A nanobody against a sigma-70 region 2 domain protein

The starting design was a 113-residue nanobody, modelled against a helical surface of an RNA polymerase sigma-70 region 2 domain-containing protein from Deinococcus cellulosilyticus. The structures and binding changes described here all came from computer predictions, and none was measured.

Target sequence: MWQVKTKNTIEMNNPHVLDLQYLHATYGSKVLTLATLLVGDKQVAEELMVNTFVEVHQKWHTFDPQQQDIQTFILQVTHRLCLKYLSQQRERPTLQVKWDAKQGRFVKNPS

Starting nanobody: EVQLVESGGGVVQPGGSLRLSCVASRITSSIEIMAWYRQTPGNQRDWLATIFSSGFTFYADSVKGRFTVSRDNAKNTVYLQMNSLRPEDTALYYCRDVNTDYWGQGTLVTVSS

Predicted complex (target, then binder):
């Protein structure tokens, strides 16, 4: 028996066809909620949400709907990125500069 | 390796506008995903906006409605249009090639009366 897709069938119902706009619209708030819960900083959580959809875009060819549902795939990416961020917090240097109004730029703090 | 050069920074009064450019060179293919960040003293870089080659965009809530990212794929250039600027927008602004994690050297924006 033929499986026939009509002209009116939108590709976003096919899990192997990436529609990043649809995925963000559908799962974005759940991703942001999870990231906010894990990292606590809304601005960081917003970046981690975008990084989730960047990685989903990059790794879409690895997604197999027979192995896991799409929400689980997306939220696992979110969780891993949040844990990576938290592990890196101990090692990141802050920018050590001050504003120099005379030069109109940031300059290194004298130590 | 890719080379990114930001430009368009300067001094403006509150409420003013600036347009930043990020030109990519030494590339073997078009840049797929570009992002804008800014950084102030004592802080990590803050993500502002991301744009895909398709034109799809994301914005941080802190700049949504005031900043617009756009791109010209033929010129390998990404733009950040900044409107209704505030003193808290004063920062070094960087572009980043997300896939390669290369960063430009930054362009300074100062919003001061």
């Amino acid at each position: 028996m033929w499986q026939v897709k009509t002209k009116n069938t939108i590709e976003m119902n096919n899990p192997h066809v990436l529609d990043l706009q649809y995925l963000h619209a559908t799962y974005g708030s759940k991703v942001l909620t999870l990231a906010t819960l894990l990292v606590g900083d809304k601005q960081v959580a917003e970046e981690l949400m975008v990084n989730t959809f960047v990685e989903v875009h990059q790794k879409w060819h690895t997604f197999d709907p027979q192995q896991q549902d799409i929400q689980t795939f997306i939220l696992q990416v979110t969780h891993r990125l949040c844990l990576k961020y938290l592990s890196q917090q101990r090692e990141r240097p802050t920018l050590q500069v001050k504003w120099d109004a005379k030069q109109g730029r940031f300059v290194k703090n004298p130590s | 390796e890719v080379q990114l050069v930001e430009s368009g920074g300067g001094v403006v009064q509150p409420g003013g506008s600036l347009r930043l450019s990020c030109v990519a060179s030494r590339i073997t293919s078009s840049i797929e995903i570009m992002a804008w960040y800014r950084q102030t003293p004592g802080n990590q870089r803050d993500w502002l906006a991301t744009i895909f080659s398709s034109g799809f965009t994301f914005y941080a809530d802190s700049v949504k409605g005031r900043f617009t990212v756009s791109r010209d794929n033929a010129k390998n250039t990404v733009y950040l249009q900044m409107n209704s600027l505030r003193p808290e927008d004063t920062a070094l602004y960087y572009c980043r090639d997300v896939n390669t994690d290369y960063w430009g050297q930054g362009t300074l924006v100062t919003v001061s009366s």

Residues are numbered sequentially along each chain, without an antibody numbering scheme. The binder's CDR2 loop supplied three phenylalanines: Phe52 lay against the target's Leu20, Val54 and His57, Phe56 against its Leu20 and Gln21, and Phe58 against its His24 and Val50. Binder Thr50 also touched target Val50. From CDR1, Glu32 hydrogen-bonded to the target's His57 and Ile33 met its Val54, while Asn99 in CDR3 hydrogen-bonded to its Gln58.

The framework took part too. Binder Trp47 covered the target's Glu46, Glu47 and Val50, Tyr37 hydrogen-bonded to its Glu47, and Asp46 rested on its Gln43. Binder Asp61 formed a salt bridge with target Lys42 and a backbone hydrogen bond with target Glu46, despite sharing the latter's negative charge. From here, a script chose swaps in the binder, making each on the best design so far.

With Ser29→Val in CDR1, the target was predicted to find the binder a tighter partner. Neither serine nor valine held a steady contact with the target, so the contacts don't explain the gain. A branched, nonpolar side chain may have influenced how the loop sat. Val29 was carried forward.

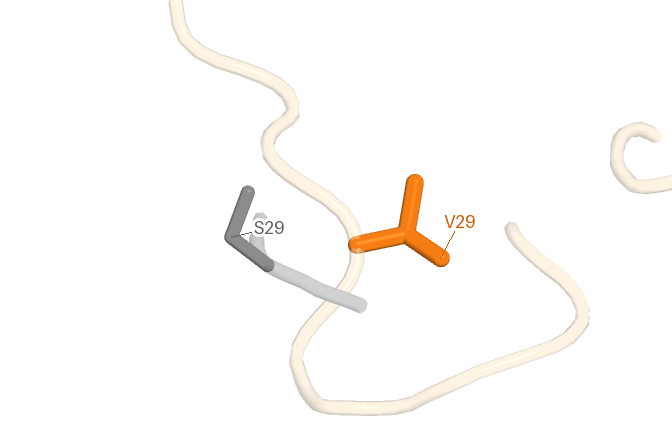
Ser29→Val, with the old side chain in gray and the new in orange; target residues, blue in these close-ups, are too distant to appear here. Only one of the repeated predictions is pictured each time, with dashes for its possible hydrogen bonds; some don't hold up in repeat predictions, and the text doesn't count them.

Phe58→Tyr in CDR2 was judged likely to be detrimental to binding, relative to the best design so far. Tyrosine touched the same target residues, His24 and Val50. Its added hydroxyl gained no hydrogen bond to the target, and may simply have brought bulk and polarity to a spot with no use for them. Phenylalanine stayed.

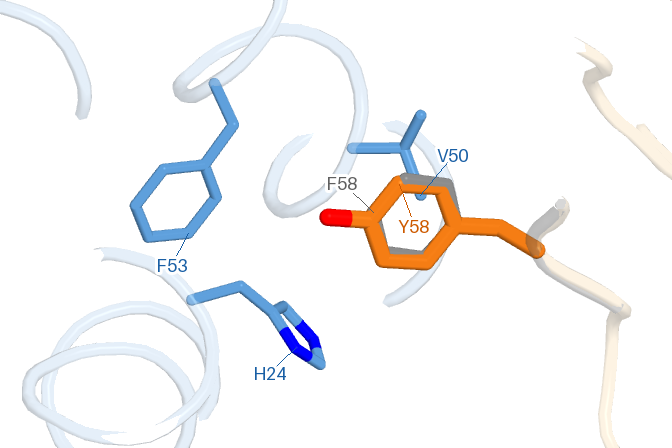
Phe58→Tyr beside target His24, Val50 and Phe53, with the old binder laid onto the new pose.

After Phe58→Leu, predicted binding improved. Leucine kept the contacts with target His24 and Val50, while the pose shifted and binder Val98 in CDR3 came to rest on target Val54. A smaller hydrophobic side chain may have let the nanobody settle more snugly against the helices. This candidate, with Val29 and Leu58, became the best design so far.

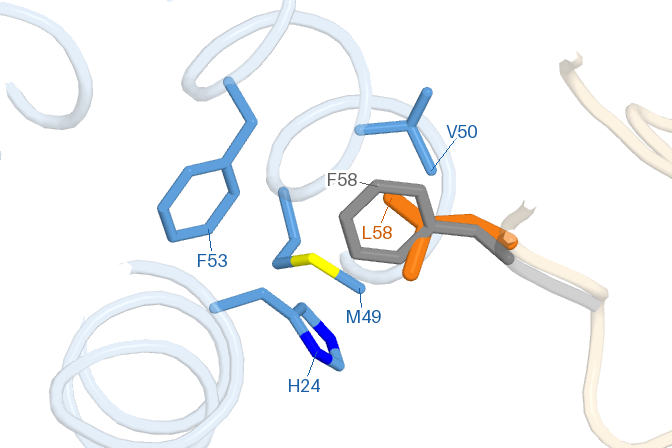
Phe58→Leu near target His24, Met49, Val50 and Phe53.

Carrying Phe52→Tyr in CDR2, the binder was severely impaired in modelled binding. Phenylalanine had nestled among the target's Leu20, Val54 and His57, but the tyrosine version could not be placed with confidence. Burying a hydroxyl without a hydrogen-bond partner is costly, which could be the trouble on this largely nonpolar patch. The swap was dropped.

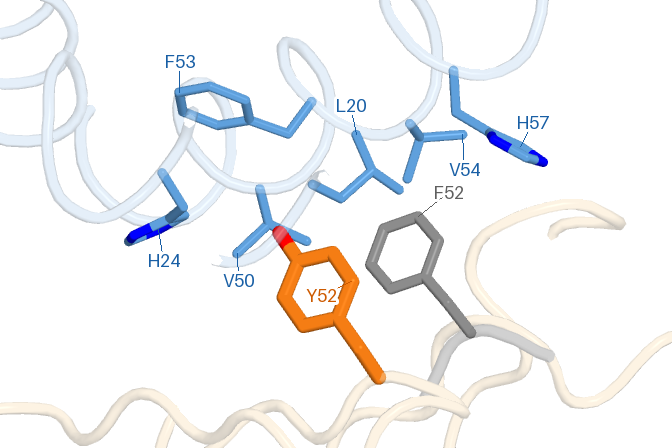
Phe52→Tyr among target Leu20, His24, Val50, Phe53, Val54 and His57.

Introduced into CDR2, Phe56→Thr gave a predicted affinity that was badly compromised. The ring, which by now lay across the target's Leu20, Gln21 and His24, gave way to a small polar side chain that touched only His57. As the pose shifted, the binder lost the hydrogen bonds from Glu32 to target His57 and from Tyr37 to target Glu47, along with Ile33's contact with His57.

Binder Gln44 and Arg45 picked up contacts with target Gln43, but binder Asp46 ended up near the like charge of target Glu46. The ring seemed to have been steadying the whole interface, and it was retained.

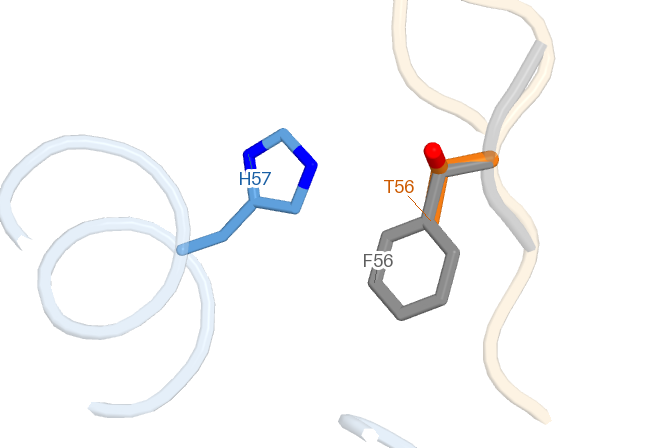
Phe56→Thr near target His57, with the old binder laid onto the new pose.

With Phe52→Trp and Leu58→Phe together, the target was expected to find the binder a far looser partner. No reliable pose emerged to show what became of position 52's contacts with target Leu20, Val54 and His57, or position 58's with His24 and Val50. Both swaps added bulk, and one undid an earlier gain, so tryptophan could not be blamed alone. Neither was kept.

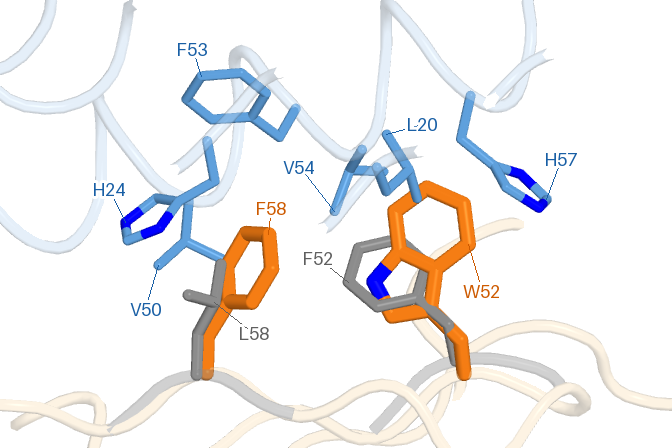
Phe52→Trp and Leu58→Phe laid onto the earlier pose, with target Leu20, His24, Val50, Phe53, Val54 and His57.

Glu32→Asp in CDR1 was likely to be about neutral for binding. Aspartate, one carbon shorter, preserved the hydrogen bond to target His57 but no longer packed against it. That suggested the acidic tip could do its job at either length. With no clear gain, Glu32 remained.

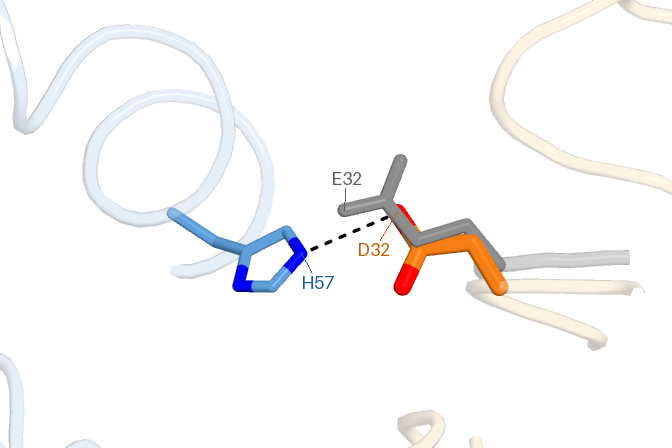
Glu32→Asp next to target His57.

After Ile33→Val in CDR1 and Leu58→Phe in CDR2, computed binding deteriorated sharply. Isoleucine had reached both Val54 and His57 on the target, whereas the shorter valine reached only Val54. Phe58 touched target His24 and Val50 as leucine had, and the pose shifted. The lost reach may have mattered, but valine was never tested apart from the returning phenylalanine. Both swaps were discarded.

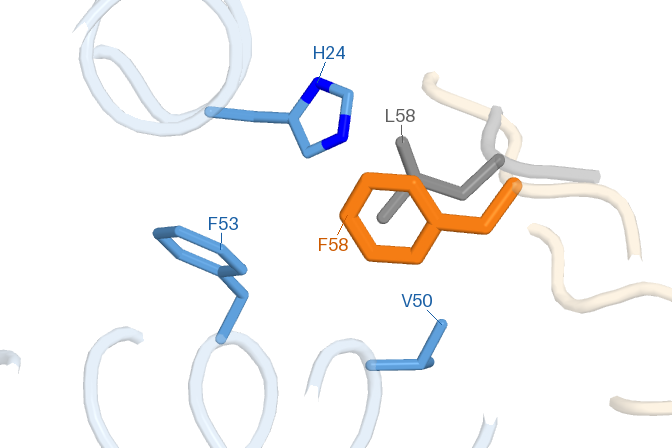
The Leu58→Phe swap of this pair, beside target His24, Val50 and Phe53.

Carrying Phe52→His, the binder was predicted to be greatly weakened, and the model found no convincing way to seat it. Histidine offers a flat ring, but one smaller and much more polar than phenylalanine's. It was plausibly a poor match for the greasy side chains of target Leu20 and Val54, and Phe52 stayed.

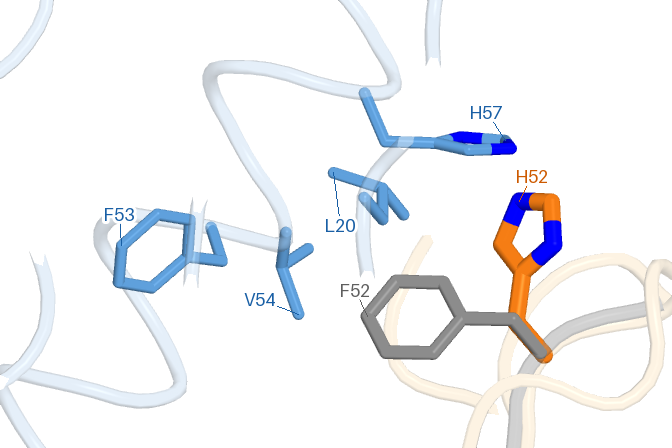
Phe52→His laid onto the earlier pose, with target Leu20, Phe53, Val54 and His57.

Phe52→Lys gave a modelled affinity far below that of the best design so far. The placement was again too uncertain to read contacts from. Lysine would bring a flexible chain and a positive charge to the space among target Leu20, Val54 and His57, where no acidic residue had been touching the ring. It was not adopted.

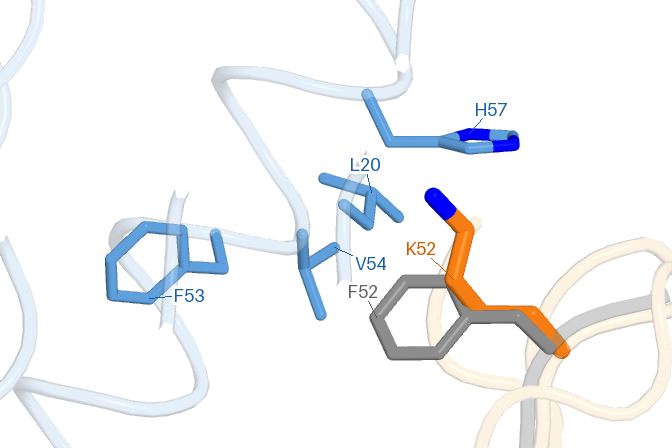
Phe52→Lys laid onto the earlier pose, with target Leu20, Phe53, Val54 and His57.

With Phe56→Leu, the target was predicted to hold the binder much more loosely. Leucine still touched target Leu20 and Gln21 but missed His24. The pose shifted, costing the same Glu32, Ile33 and Tyr37 contacts as threonine had, while binder Arg45 met target Gln43 and binder Asp46 approached target Glu46. Being hydrophobic was apparently not enough without the ring's breadth, so Phe56 was kept.

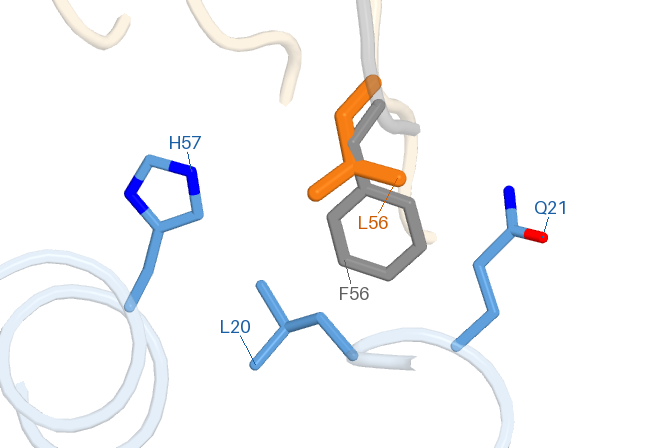
Phe56→Leu near target Leu20, Gln21 and His57, with the old binder laid onto the new pose.

Glu32→Met in CDR1, paired with Val98→Glu in CDR3, was likely to be highly detrimental to binding. The complex had no dependable pose. Methionine could not reproduce glutamate's hydrogen bond to target His57, and the new glutamate put a charge where valine had rested on target Val54. Either or both could have been responsible, and the pair was set aside.

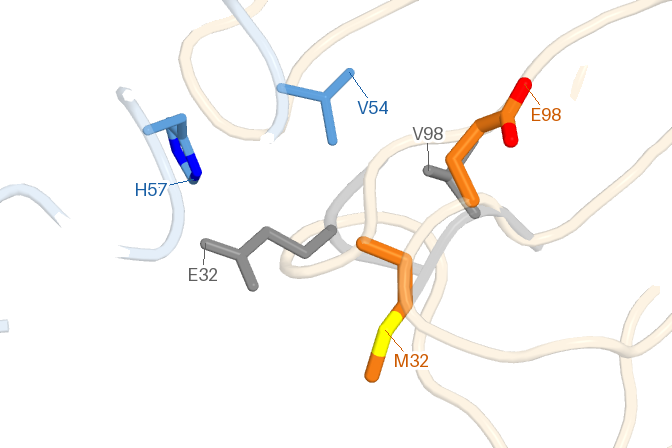
Val98→Glu and Glu32→Met laid onto the earlier pose, with target Val54 and His57.

After Phe52→Ile, predicted binding fell steeply, and the binder's position became uncertain. Isoleucine is thoroughly hydrophobic, so added polarity could not account for every loss at this position. The site among target Leu20, Val54 and His57 seemed to favor phenylalanine's flat shape and size as well as its nonpolar character. The best design so far was unchanged.

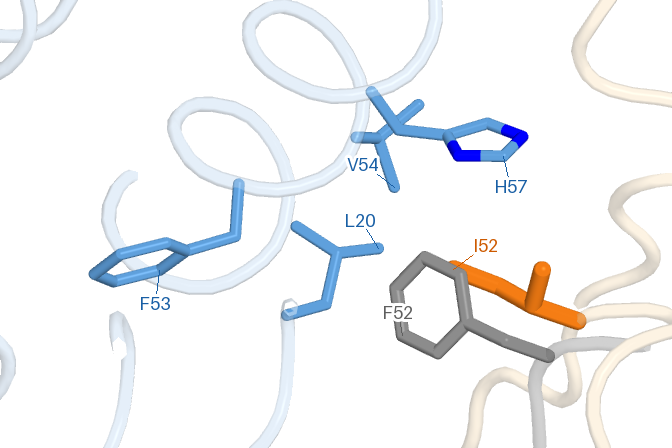
Phe52→Ile among target Leu20, Phe53, Val54 and His57.

Carrying Phe56→Ala, the binder was heavily impaired in computed binding. No trustworthy arrangement of the two proteins emerged. A lone methyl group could hardly span the target's Leu20, Gln21 and His24, which fitted the idea that the ring acted as an anchor. Alanine was not taken forward.

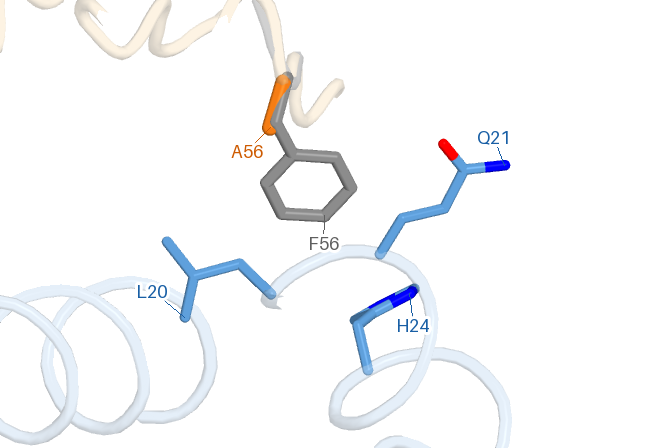
Phe56→Ala laid onto the earlier pose, with target Leu20, Gln21 and His24.

Phe56→Ile left the expected affinity seriously compromised. Of the ring's three partners on the target, isoleucine retained only Leu20. The pose shifted much as it had with threonine: the binder's Glu32 and Tyr37 hydrogen bonds and its Ile33 contact with target His57 disappeared, and its framework leaned toward target Gln43 and Glu46. Those new contacts evidently did not compensate, and phenylalanine stayed.

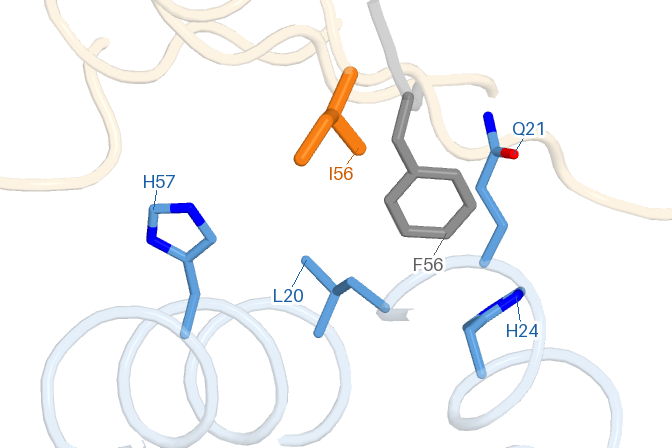
Phe56→Ile beside target Leu20, Gln21, His24 and His57.

With Phe52→Trp and Phe56→Leu, the target was predicted to find the binder a looser partner. The nanobody adopted a different pose, in which Trp52 still met target Leu20, Val54 and His57, but Leu56 left Leu20, Gln21 and His24 for Asn8 and His57. The loss was milder than with Leu56 alone, perhaps because the larger ring supported this other arrangement. It still fell short of the two phenylalanines and was dropped.

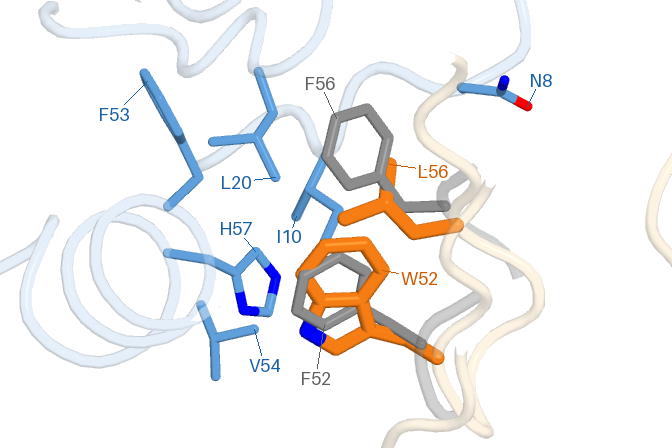
Phe52→Trp and Phe56→Leu with target Asn8, Ile10, Leu20, Phe53, Val54 and His57, the old binder laid onto the new pose.

Leu58→Pro in CDR2, together with Asn99→Leu in CDR3, was likely to be beneficial for binding. The pose shifted, with proline keeping the contact with target Val50 and giving up His24. Leu99 packed against target Gln58, to which asparagine had hydrogen-bonded. Compact, rigid proline may have continued the trend toward less bulk at position 58, or leucine may have gained by covering the glutamine's carbon chain. Neither was tested alone, so the credit went to the pair, and both were kept.

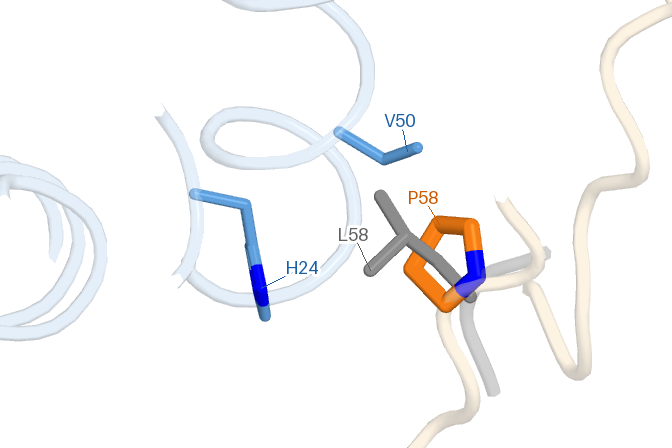
The Leu58→Pro swap of this pair, beside target His24 and Val50.

That candidate was the best overall, differing from the start by Ser29→Val, Phe58→Pro and Asn99→Leu. It was predicted to bind far better than the starting design, with a confidently modelled interface in which binder Phe52 also reached target Phe53.

Final nanobody: EVQLVESGGGVVQPGGSLRLSCVASRITVSIEIMAWYRQTPGNQRDWLATIFSSGFTPYADSVKGRFTVSRDNAKNTVYLQMNSLRPEDTALYYCRDVLTDYWGQGTLVTVSS

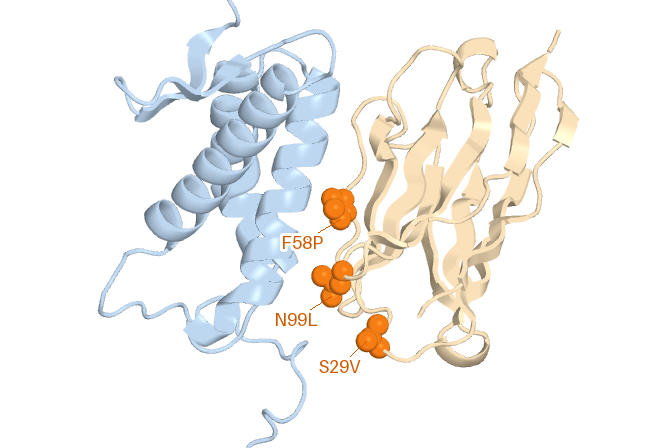
The final complex, with the target in pale blue, the binder in pale orange and the side chains that differ from the start as orange spheres.

Above all, the predictions favored two phenylalanines in the binder's CDR2: Phe52 against the target's Leu20, Phe53, Val54 and His57, and Phe56 across its Leu20, Gln21 and His24. Every single swap at either position brought a large predicted loss. At binder position 58, facing target Val50, they preferred something nonpolar and smaller than an aromatic ring, either leucine or, alongside Leu99, proline. They also favored valine at position 29, away from the contact surface.

Around that core, the favored designs had an acidic residue at binder position 32 to hydrogen-bond with target His57, and nonpolar Ile33 and Val98 on target Val54, though those two were only changed in pairs. Binder Tyr37, Trp47, Thr50 and Asp61 met the helix running from target Lys42 to Val50, but were never varied. What the predictions argued against was shrinking either anchoring ring, bringing polarity or charge to position 52, and putting a bulky ring back at position 58.